Notebook: a three-helix minibinder against an Alphaproteobacterial TIGR02646 family protein

The target is a TIGR02646 family protein from Alphaproteobacteria, perhaps one domain of it. The binder is a 94-residue helical minibinder. Each effect comes from comparing the interface scores that a structure prediction model gives, so structures and outcomes alike are computed, not measured.

Target sequence: MIKLERVRTKTAIPSAFRGRTPRNRLVAMLKHARSQLKAGKPIRHDIESKWSNTKDQLLIETHNKCAYCESDITTVSYGDVEHYRPKSIYWWLAYVYDNYLASCAICNQRFKGAKFEFLGPAIPPPTVLATSTDEELEELAAVLIPDPLDEDAVVVFEELHRAESPLIPNPYIDDPEPIFAWEVFEGAREVEVIPNNAFPNSDRIVDACERIYGINRPQLKRRRYKRFEFYNLFRNALNDLPAGAPSRSDVEEMLVSLRKADSEYAAMIRFLDAA
Starting design: SKKKEEIEKEIAEIIELLKRGLKMMDMPEEERKKFKEELKEEFKEITDDPRILKLFRFALALILYRSGISKKEMLEIIEKILERLKKKVIKEKE

In silico complex, binder last:
């Protein structure tokens, strides 16, 4: 997992996920909840899939990699729009752009699903009363839906995220690279994610990542090892090349490319290269 | 310099106003509506800056939401939000 940057422009963000449109969707959900309360009925939220047109921009930002595991997605699949906070629990975040990631089907569908764990206080859900006015519900929606183009609303959402202290990092908000360390097992031909003991709660975060999105599943550990072998080959070749060798600059360029954000498992390579 | 000190003073006064606002977490709905309007009137005496008003409205709305968090935890979240936004306002006016 590497740090990601969200592109916050009208060109990058579909109009349905900025300005008043996502707020109006939440207002409609809140008004529906109020009507159910007035009728003495249980509250049920009807969430429609409307986020598929965000996928292309999310994939640009991840360089076609999974935001969690950094495996290439688009060679073999279309990728998923992942709700970082699951919509079944955080129903008011279902249309919040800042809750979206690009993910592979294995991390999202086979492992994570509706799982979410945190150490701090939960982000508060909206409170709706049978007596809530339309104006009160509109005010609630304005606070609960960060417009991705409103820098102040994004700060509020980020501080709520930090206070909740999730055990799965959000690579758009958190800096995930210092949390993880990487251990090479040459006999097994695997690279495992382990806690960086210098980082607070890294042991709990790695344990949650293992259970929730399978960060150390066997197929992933083996693919990391193949990338490590490739890196290690070029590193050893550079150490053996004389200073004037014609191929030296090509080997150096390859080693730089393996650390870039568009390279698979770049966090692992950056960690091993710093050692 | 002088603008930075004024913004810092205004934010500190708003934090004290919002500390009083935490009492709304223990109030019935009708008392909360009256207290909310009193706090809004007191805010107008601190500043007319529209960005600081927006921050106050965000913080006030967070207090009004019922959740499983304590007043102390709510205050810590509000203080972190206001501190980050204070730094942004100061940087933009420099």
């Amino acid at each position: 997992m590497i740090k990601l940057e969200r592109v916050r422009t009208k060109t990058a963000i579909p109009s349905a996920f900025r300005g008043r449109t996502p707020r109006n969707r939440l207002v409609a959900m809140l008004k529906h909840a109020r009507s159910q309360l007035k009728a003495g009925k249980p509250i049920r939220h009807d969430i429609e899939s409307k986020w598929s047109n965000t996928k292309d921009q999310l994939l640009i930002e991840t360089h076609n990699k999974c935001a969690y595991c950094e495996s290439d997605i688009t060679t073999v699949s279309y990728g998923d729009v992942e709700h970082y906070r699951p919509k079944s629990i955080y129903w008011w975040l279902a249309y919040v752009y800042d809750n979206y990631l690009a993910s592979c089907a294995i991390c999202n569908q086979r492992f994570k699903g509706a799982k979410f764990e945190f150490l701090g206080p939960a982000i508060p859900p909206p409170t709706v009363l049978a007596t809530s006015t339309d104006e009160e519900l509109e005010e609630l929606a304005a606070v609960l839906i960060p417009d991705p183009l409103d820098e102040d609303a994004v700060v509020v959402f980020e501080e709520l995220h930090r206070a909740e202290s999730p055990l799965i990092p959000n690579p758009y908000i958190d800096d995930p690279e210092p949390i993880f360390a990487w251990e090479v097992f040459e006999g097994a031909r695997e690279v495992e994610v382990i806690p960086n003991n210098a980082f607070p709660n890294s042991d709990r975060i790695v344990d949650a990542c293992e259970r929730i999105y399978g960060i150390n599943r066997p197929q992933l550990k083996r693919r990391r090892y193949k990338r490590f072998e490739f890196y290690n080959l070029f590193r050893n070749a550079l150490n053996d090349l004389p200073a004037g060798a014609p191929s030296r600059s090509d080997v150096e360029e390859m080693l730089v490319s393996l650390r870039k954000a568009d390279s698979e498992y770049a966090a692992m390579i950056r960690f091993l290269d710093a050692a | 310099s002088k603008k930075k000190e004024e913004i810092e003073k205004e934010i500190a006064e708003i934090i004290e106003l919002l500390k009083r606002g935490l009492k709304m977490m223990d109030m019935p709905e009708e008392e909360r509506k009256k207290f909310k309007e009193e706090l809004k009137e007191e805010f107008k005496e601190i500043t007319d800056d529209p960005r600081i008003l927006k921050l106050f409205r965000f913080a006030l709305a967070l207090i009004l939401y019922r959740s499983g968090i304590s007043k102390k935890e709510m205050l810590e979240i509000i203080e972190k939000i206001l501190e980050r936004l204070k730094k942004k306002v100061i940087k933009e006016k420099e």

The site poses a mixed chemical problem. Target helices carry many acids (E136, E139, E151, D152, E158, E159), yet between them lie greasy residues (V143, V155, V156, L160), and beside them runs a proline-rich loop, P121 to P126. A binder has to answer the charge and also cover the grease. In the starting model, binder helices 2, 3 and 4 face this surface. K36, R51, K54, R84 and K88 pair with acids, while F58, A61, Y65, I77, I81 and L85 lie against less polar patches.

Step 1. The substitutions are E to Q at position 29 (helix 2) and R to E at position 51 (helix 3). The pair is far inferior by the score, and the working design stays as it is. Before, E29 sits near the target's E136, like charge facing like, and R51 forms a salt bridge with the target's D152. Afterward the model settles on no clear placement. A likely factor is that E51 would set a negative charge near D152, though the two changes are not separated.

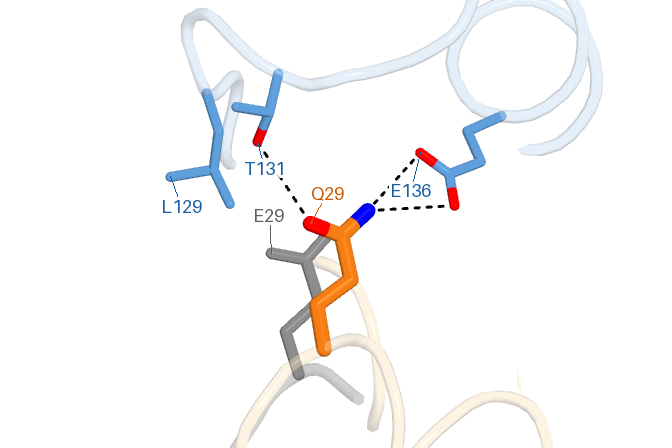
Close-up of E to Q at position 29 with the target's L129, T131 and E136; the old side chain is gray, the new one orange and the target's residues blue. In every panel, a dashed line is a polar contact in that particular model; the text counts only contacts that most of the models share.

Step 2. On helix 4, R becomes Y at position 84 and K becomes N at position 88. This is predicted to diminish binding, and neither change is kept. R84 had bridged the target's E158 and E159 and lain against V155; K88 had bridged E151 and D152. The new pose is too uncertain to read, but the loss of two positive charges beside four acids probably matters.

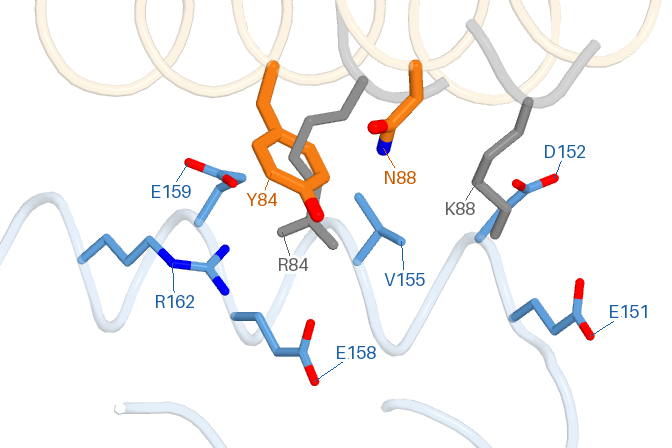
Close-up of R to Y at position 84 and K to N at position 88, with the target's E151, D152, V155, E158, E159 and R162.

Step 3. The substitutions are F to R at position 58 (helix 3) and E to R at position 73 (helix 4). Together they are predicted to boost binding, and both are carried forward. F58 had covered the target's V143, A153 and V156; R58 keeps A153 and adds a salt bridge with D150. E73 had rested on P121, whereas R73 bridges E159. The binder also shifts, losing R51's bridge to D152 while L62 gains contact with V156. New positive charge near acids is a plausible reason, shared between the two.

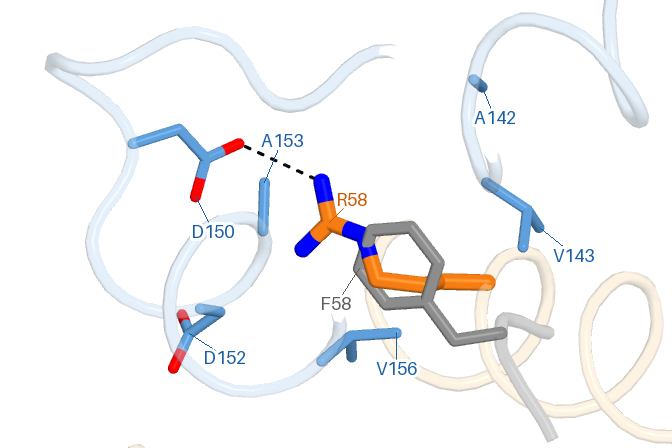
Close-up of F to R at position 58, with the target's A142, V143, D150, D152, A153 and V156.

Step 4. Now R goes to V at position 58, R to Q at position 73, and I to E at position 81 (helix 4). The trio is predicted to be severely damaging and is dropped. In the working design R58 bridges the target's D150, R73 bridges E159, and I81 lies on V155 and V156. No dependable placement replaces these contacts. The set removes two positive charges and adds a negative one to an acidic site, which probably hurts.

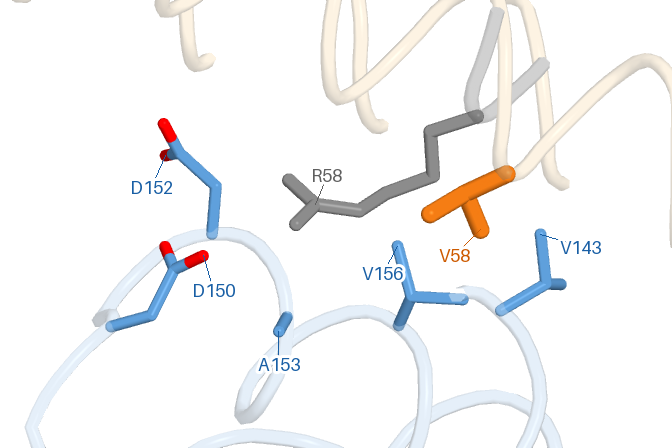
Close-up of R to V at position 58, with the target's V143, D150, D152, A153 and V156.

Step 5. The substitutions are A to W at position 61 and Y to E at position 65, both on helix 3, and I to L at position 69 in the following loop. By the score the result is far inferior, so the working design stands. W61 gains broad contact with the target's P124, V143, L144 and L160, and L69 still touches A163. E65, however, keeps only a faint contact with the proline loop, where Y65 had covered P124, L140 and L144 and hydrogen-bonded to P124's backbone. A charged side chain probably suits that nonpolar patch poorly.

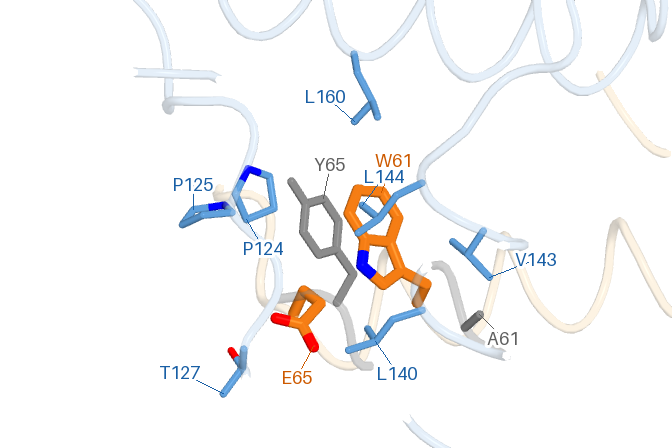
Close-up of Y to E at position 65 and A to W at position 61, with the target's P124, P125, T127, L140, V143, L144 and L160.

Step 6. Y to E at position 65 returns, this time with K to D at position 80 (helix 4). Binding is predicted to diminish greatly, and both are discarded. K80 had bridged the target's E159 and touched V155, with R162's like charge nearby. The model gives no trustworthy pose for the pair. Both changes add negative charge, and D80 would face E159, a probable source of repulsion.

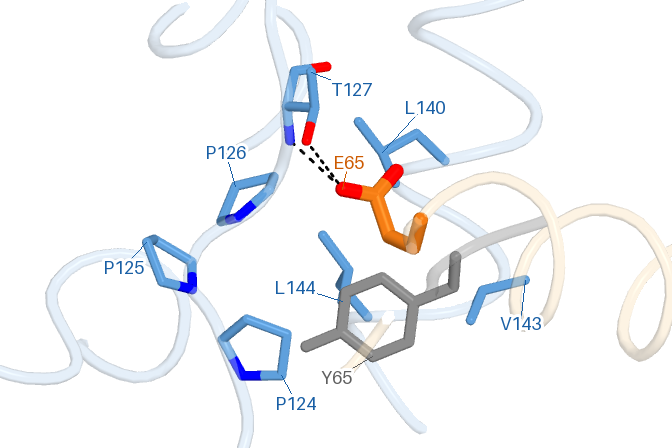
Close-up of Y to E at position 65, with the target's P124, P125, P126, T127, L140, V143 and L144.

Step 7. Three substitutions come together: K to L at position 54 (helix 3), Y to I at position 65, and R to E at position 73. They are predicted to be highly damaging, and the working design is unchanged. K54 had bridged the target's D150 and R73 had bridged E159, so two charge pairs are at stake, along with Y65's contacts at P124. With the new arrangement unresolved, lost charge pairing is only a likely contributor.

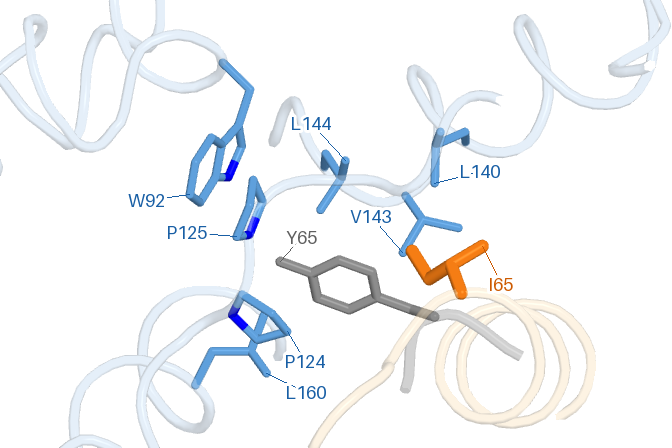
Close-up of Y to I at position 65, with the target's W92, P124, P125, L140, V143, L144 and L160.

Step 8. K to R at position 36 (helix 2), R to Q at position 66 (the loop after helix 3) and R to E at position 73 are tried. The combination is far inferior by the score and goes no further. R36 keeps the salt bridge with the target's E139, and Q66, like R66 before it, makes only slight contact. The visible loss is at position 73, where the bridge to E159 gives way to a light touch on P121. That loss may account for much of the drop, but the trio leaves it unproven.

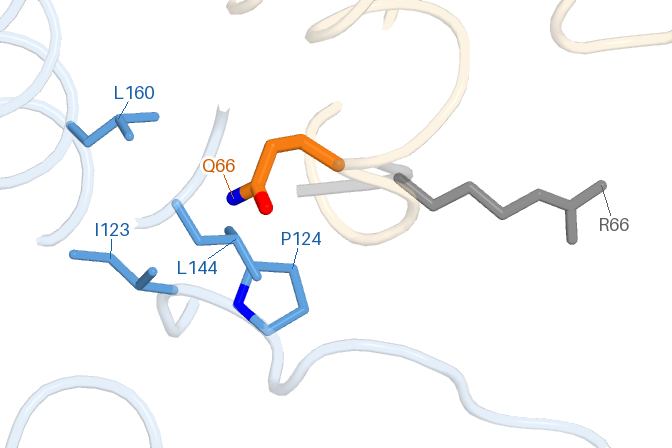
Close-up of R to Q at position 66, with the target's I123, P124, L144 and L160.

Step 9. The changes are G to A at position 68 (loop), I to H at position 77 and R to L at position 84 (both helix 4). Their combined effect is predicted to be strongly damaging; none is retained. G68 had grazed the target's P121, I77 had lain on E159, and R84 had bridged E151 and D152 while covering V155. No reliable pose emerges. L84 could still be greasy near V155 but cannot pair with the acids, a probable part of the cost.

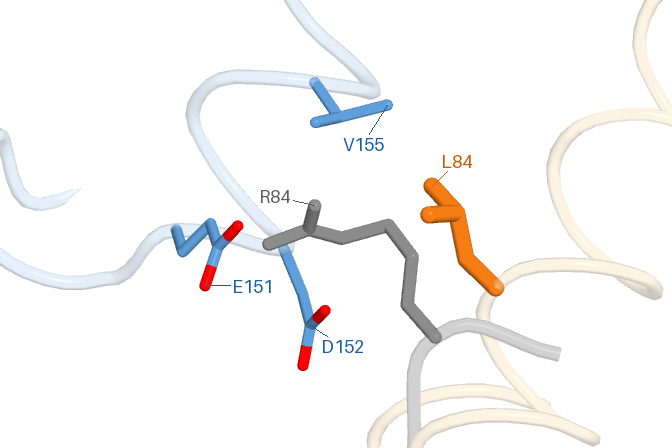
Close-up of R to L at position 84, with the target's E151, D152 and V155.

Step 10. D to K at position 48 (loop) is paired with Y to G at position 65. The pair is predicted to weaken binding greatly, and the working design remains. D48 had no lasting contact with the target, while Y65 had covered P124, L140 and L144. Glycine has no side chain to replace that cover, which probably contributes, though the new pose is too unsure to confirm it.

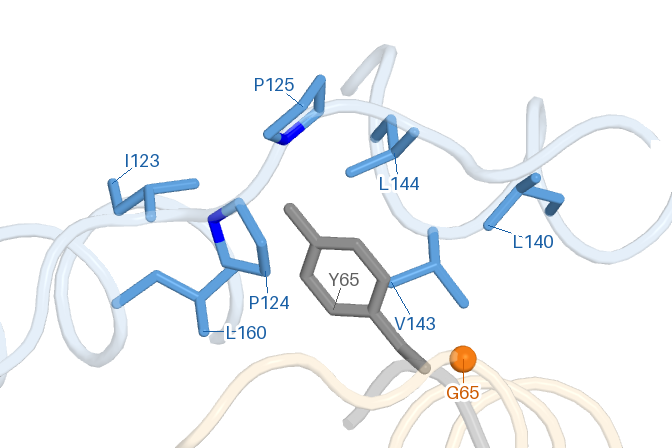
Close-up of Y to G at position 65, the variant laid onto the earlier design's pose, with the target's I123, P124, P125, L140, V143, L144 and L160.

Step 11. L becomes M at position 62 (helix 3) and R becomes E at position 66. The result is inferior by the score, and both are set aside. L62 had touched the target's V143 and V156; M62 keeps only V156. At position 66 both side chains merely graze P124. The lost V143 contact may matter, but these small changes do not fully explain the result.

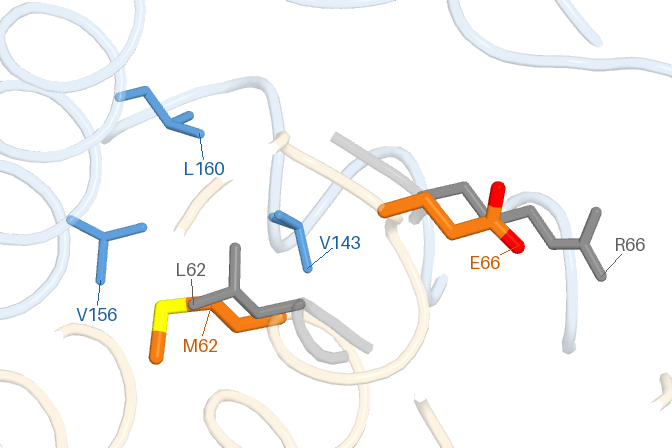
Close-up of L to M at position 62 and R to E at position 66, with the target's V143, V156 and L160.

Step 12. The substitutions are R to N at position 58 and R to K at position 73. They are predicted to be damaging, and the arginines stay. N58 trades the bridge to the target's D150 and the contact with A153 for a slight touch on V143. K73 is still positive, yet it rests on A163 instead of bridging E159. Two lost salt bridges offer a reasonable explanation.

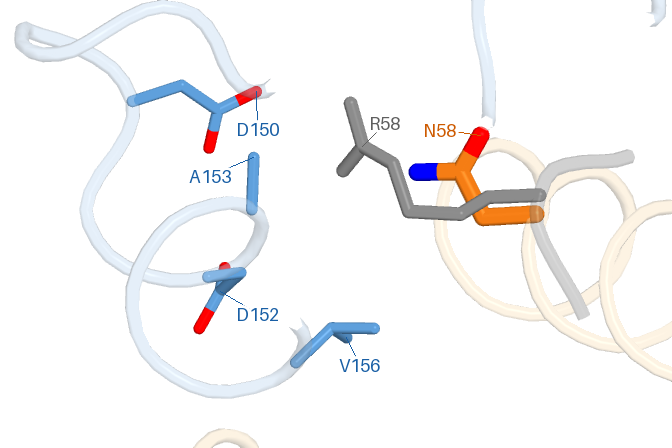
Close-up of R to N at position 58, with the target's D150, D152, A153 and V156.

Step 13. K to E at position 54, G to A at position 68 and K to H at position 88 are combined. Predicted binding falls sharply, and the working design is kept. K54 had bridged the target's D150, while G68 and K88 made only light contacts. The model finds no firm placement. E54 would put like charge near D150, a plausible cause among three changes.

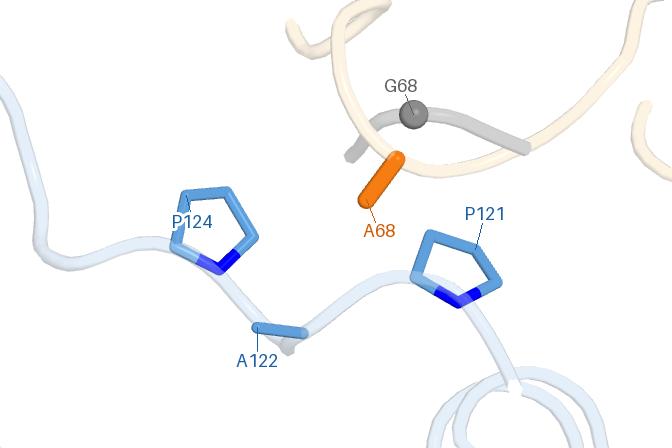
Close-up of G to A at position 68, the variant laid onto the earlier design's pose, with the target's P121, A122 and P124.

Step 14. The edits are L to F at position 62 and R to W at position 84. The pair is far inferior by the score and is not adopted. F62 moves from the target's V143 and V156 to L160. W84 still lies against E151, D152 and V155 but has no charge to pair with the acids. R73 and K80 also lose their bridges to E159. Lost charge pairing is the likeliest reading, with either change possibly behind it.

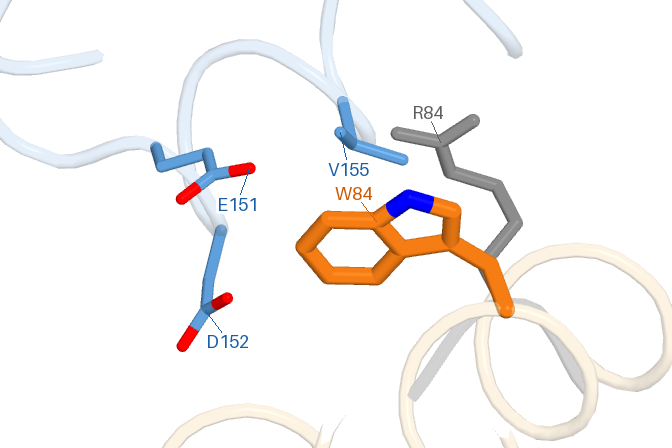
Close-up of R to W at position 84, the old binder laid onto the new pose, with the target's E151, D152 and V155.

Step 15. Three substitutions arrive together: Y to G at position 65, R to F at position 66 and K to N at position 80. The trio is predicted to be hugely advantageous, and all three are carried forward. F66 covers the target's I123, P124, P125, P126, L144 and L160, where R66 had only grazed P124. G65 gives up the tyrosine's contacts, but its backbone now hydrogen-bonds to T127. N80 still touches E159 without a salt bridge. The binder shifts, regaining R51's bridge to D152 and losing those of K54 to D150 and R73 to E159. An aromatic ring on a nonpolar patch is a likely gain, though the three changes are not separated.

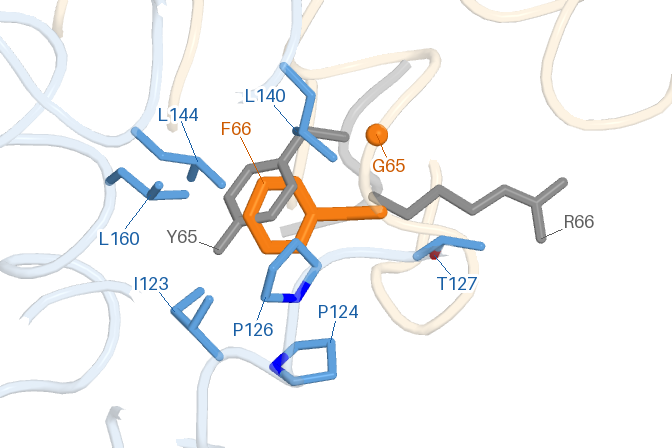
Close-up of R to F at position 66 and Y to G at position 65, with the target's I123, P124, P126, T127, L140, L144 and L160.

Step 16. On helix 4, R goes to L at position 73, I to Y at position 77 and K to V at position 88. This is predicted to be severely damaging, and the working design holds. In its shifted pose, R73's side chain hydrogen-bonds to the backbone of the target's P121, A122 and A163, I77 lies on L160 and A163, and K88 bridges D152. The replacement pose is unclear. L73 and V88 cannot supply the lost polar and charged contacts, which probably counts against the set.

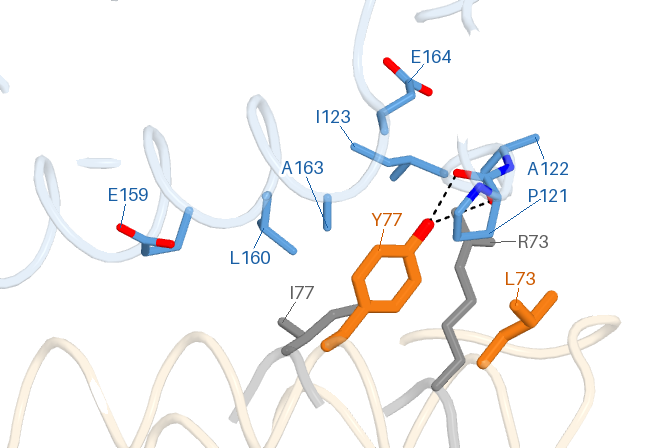
Close-up of I to Y at position 77 and R to L at position 73, with the target's P121, A122, I123, E159, L160, A163 and E164.

Step 17. I to K at position 69 and R to Y at position 73 are tried together. They are predicted to weaken binding greatly, and neither is kept. I69 had lain on the target's I123 and P124; K69 finds no lasting contact. Y73 touches P121 and P124 but loses R73's hydrogen bonds to the backbone. New salt bridges from R32 to E136 and K54 to D150 do not make up for this. Swapping a greasy side chain for a charged one beside I123 is a probable part of the cost.

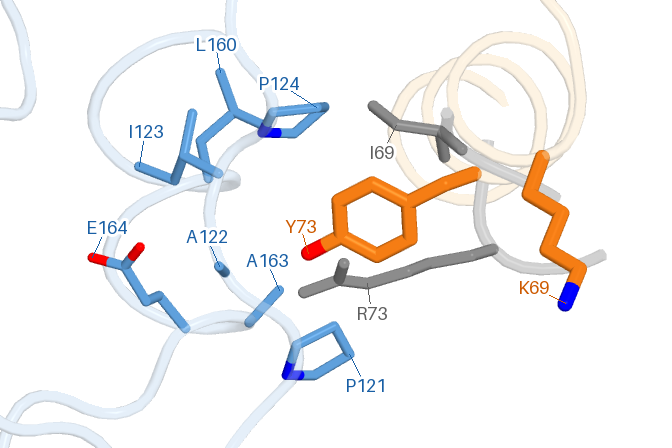
Close-up of R to Y at position 73 and I to K at position 69, with the target's P121, A122, I123, P124, L160, A163 and E164.

The overall best is the working design from step 15. It differs from the start by R58, G65, F66, R73 and N80, and is far superior by the score. Whether it binds in reality is unknown.

Final design: SKKKEEIEKEIAEIIELLKRGLKMMDMPEEERKKFKEELKEEFKEITDDPRILKLFRRALALILGFSGISKKRMLEIIENILERLKKKVIKEKE

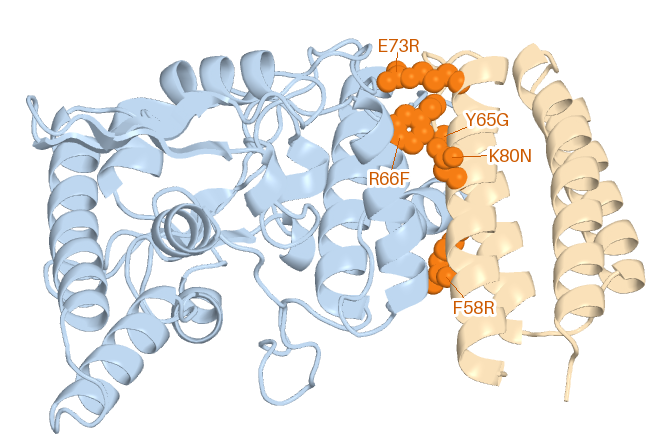
The whole final complex, with the target pale blue, the binder pale orange and the side chains that differ from the start shown as orange spheres.

What this target wants from a binder, as far as the predictions show, is positive charge at the acids and grease at the proline loop. They favor arginine at positions 51, 58 and 84 and lysine at 88, facing the target's D150, D152, E158 and E159. Neutral or acidic replacements there all sit in losing sets. Arginine is also favored at 73, where E, Q, K, L and Y all appear in losing sets, and where its role shifts from a salt bridge to backbone hydrogen bonds.

For the nonpolar surface, the predictions favor phenylalanine at 66, with isoleucine at 69 and 77 and leucine at 62 beside it. Glycine at 65 looks useful alongside F66, but it lost when paired with K48, so its value seems to depend on context. The things to avoid are acids near the target's acids, charged side chains on its greasy patches, and trading a paired arginine for bulk alone. Most substitutions were tried in company, so these are leanings, not isolated effects.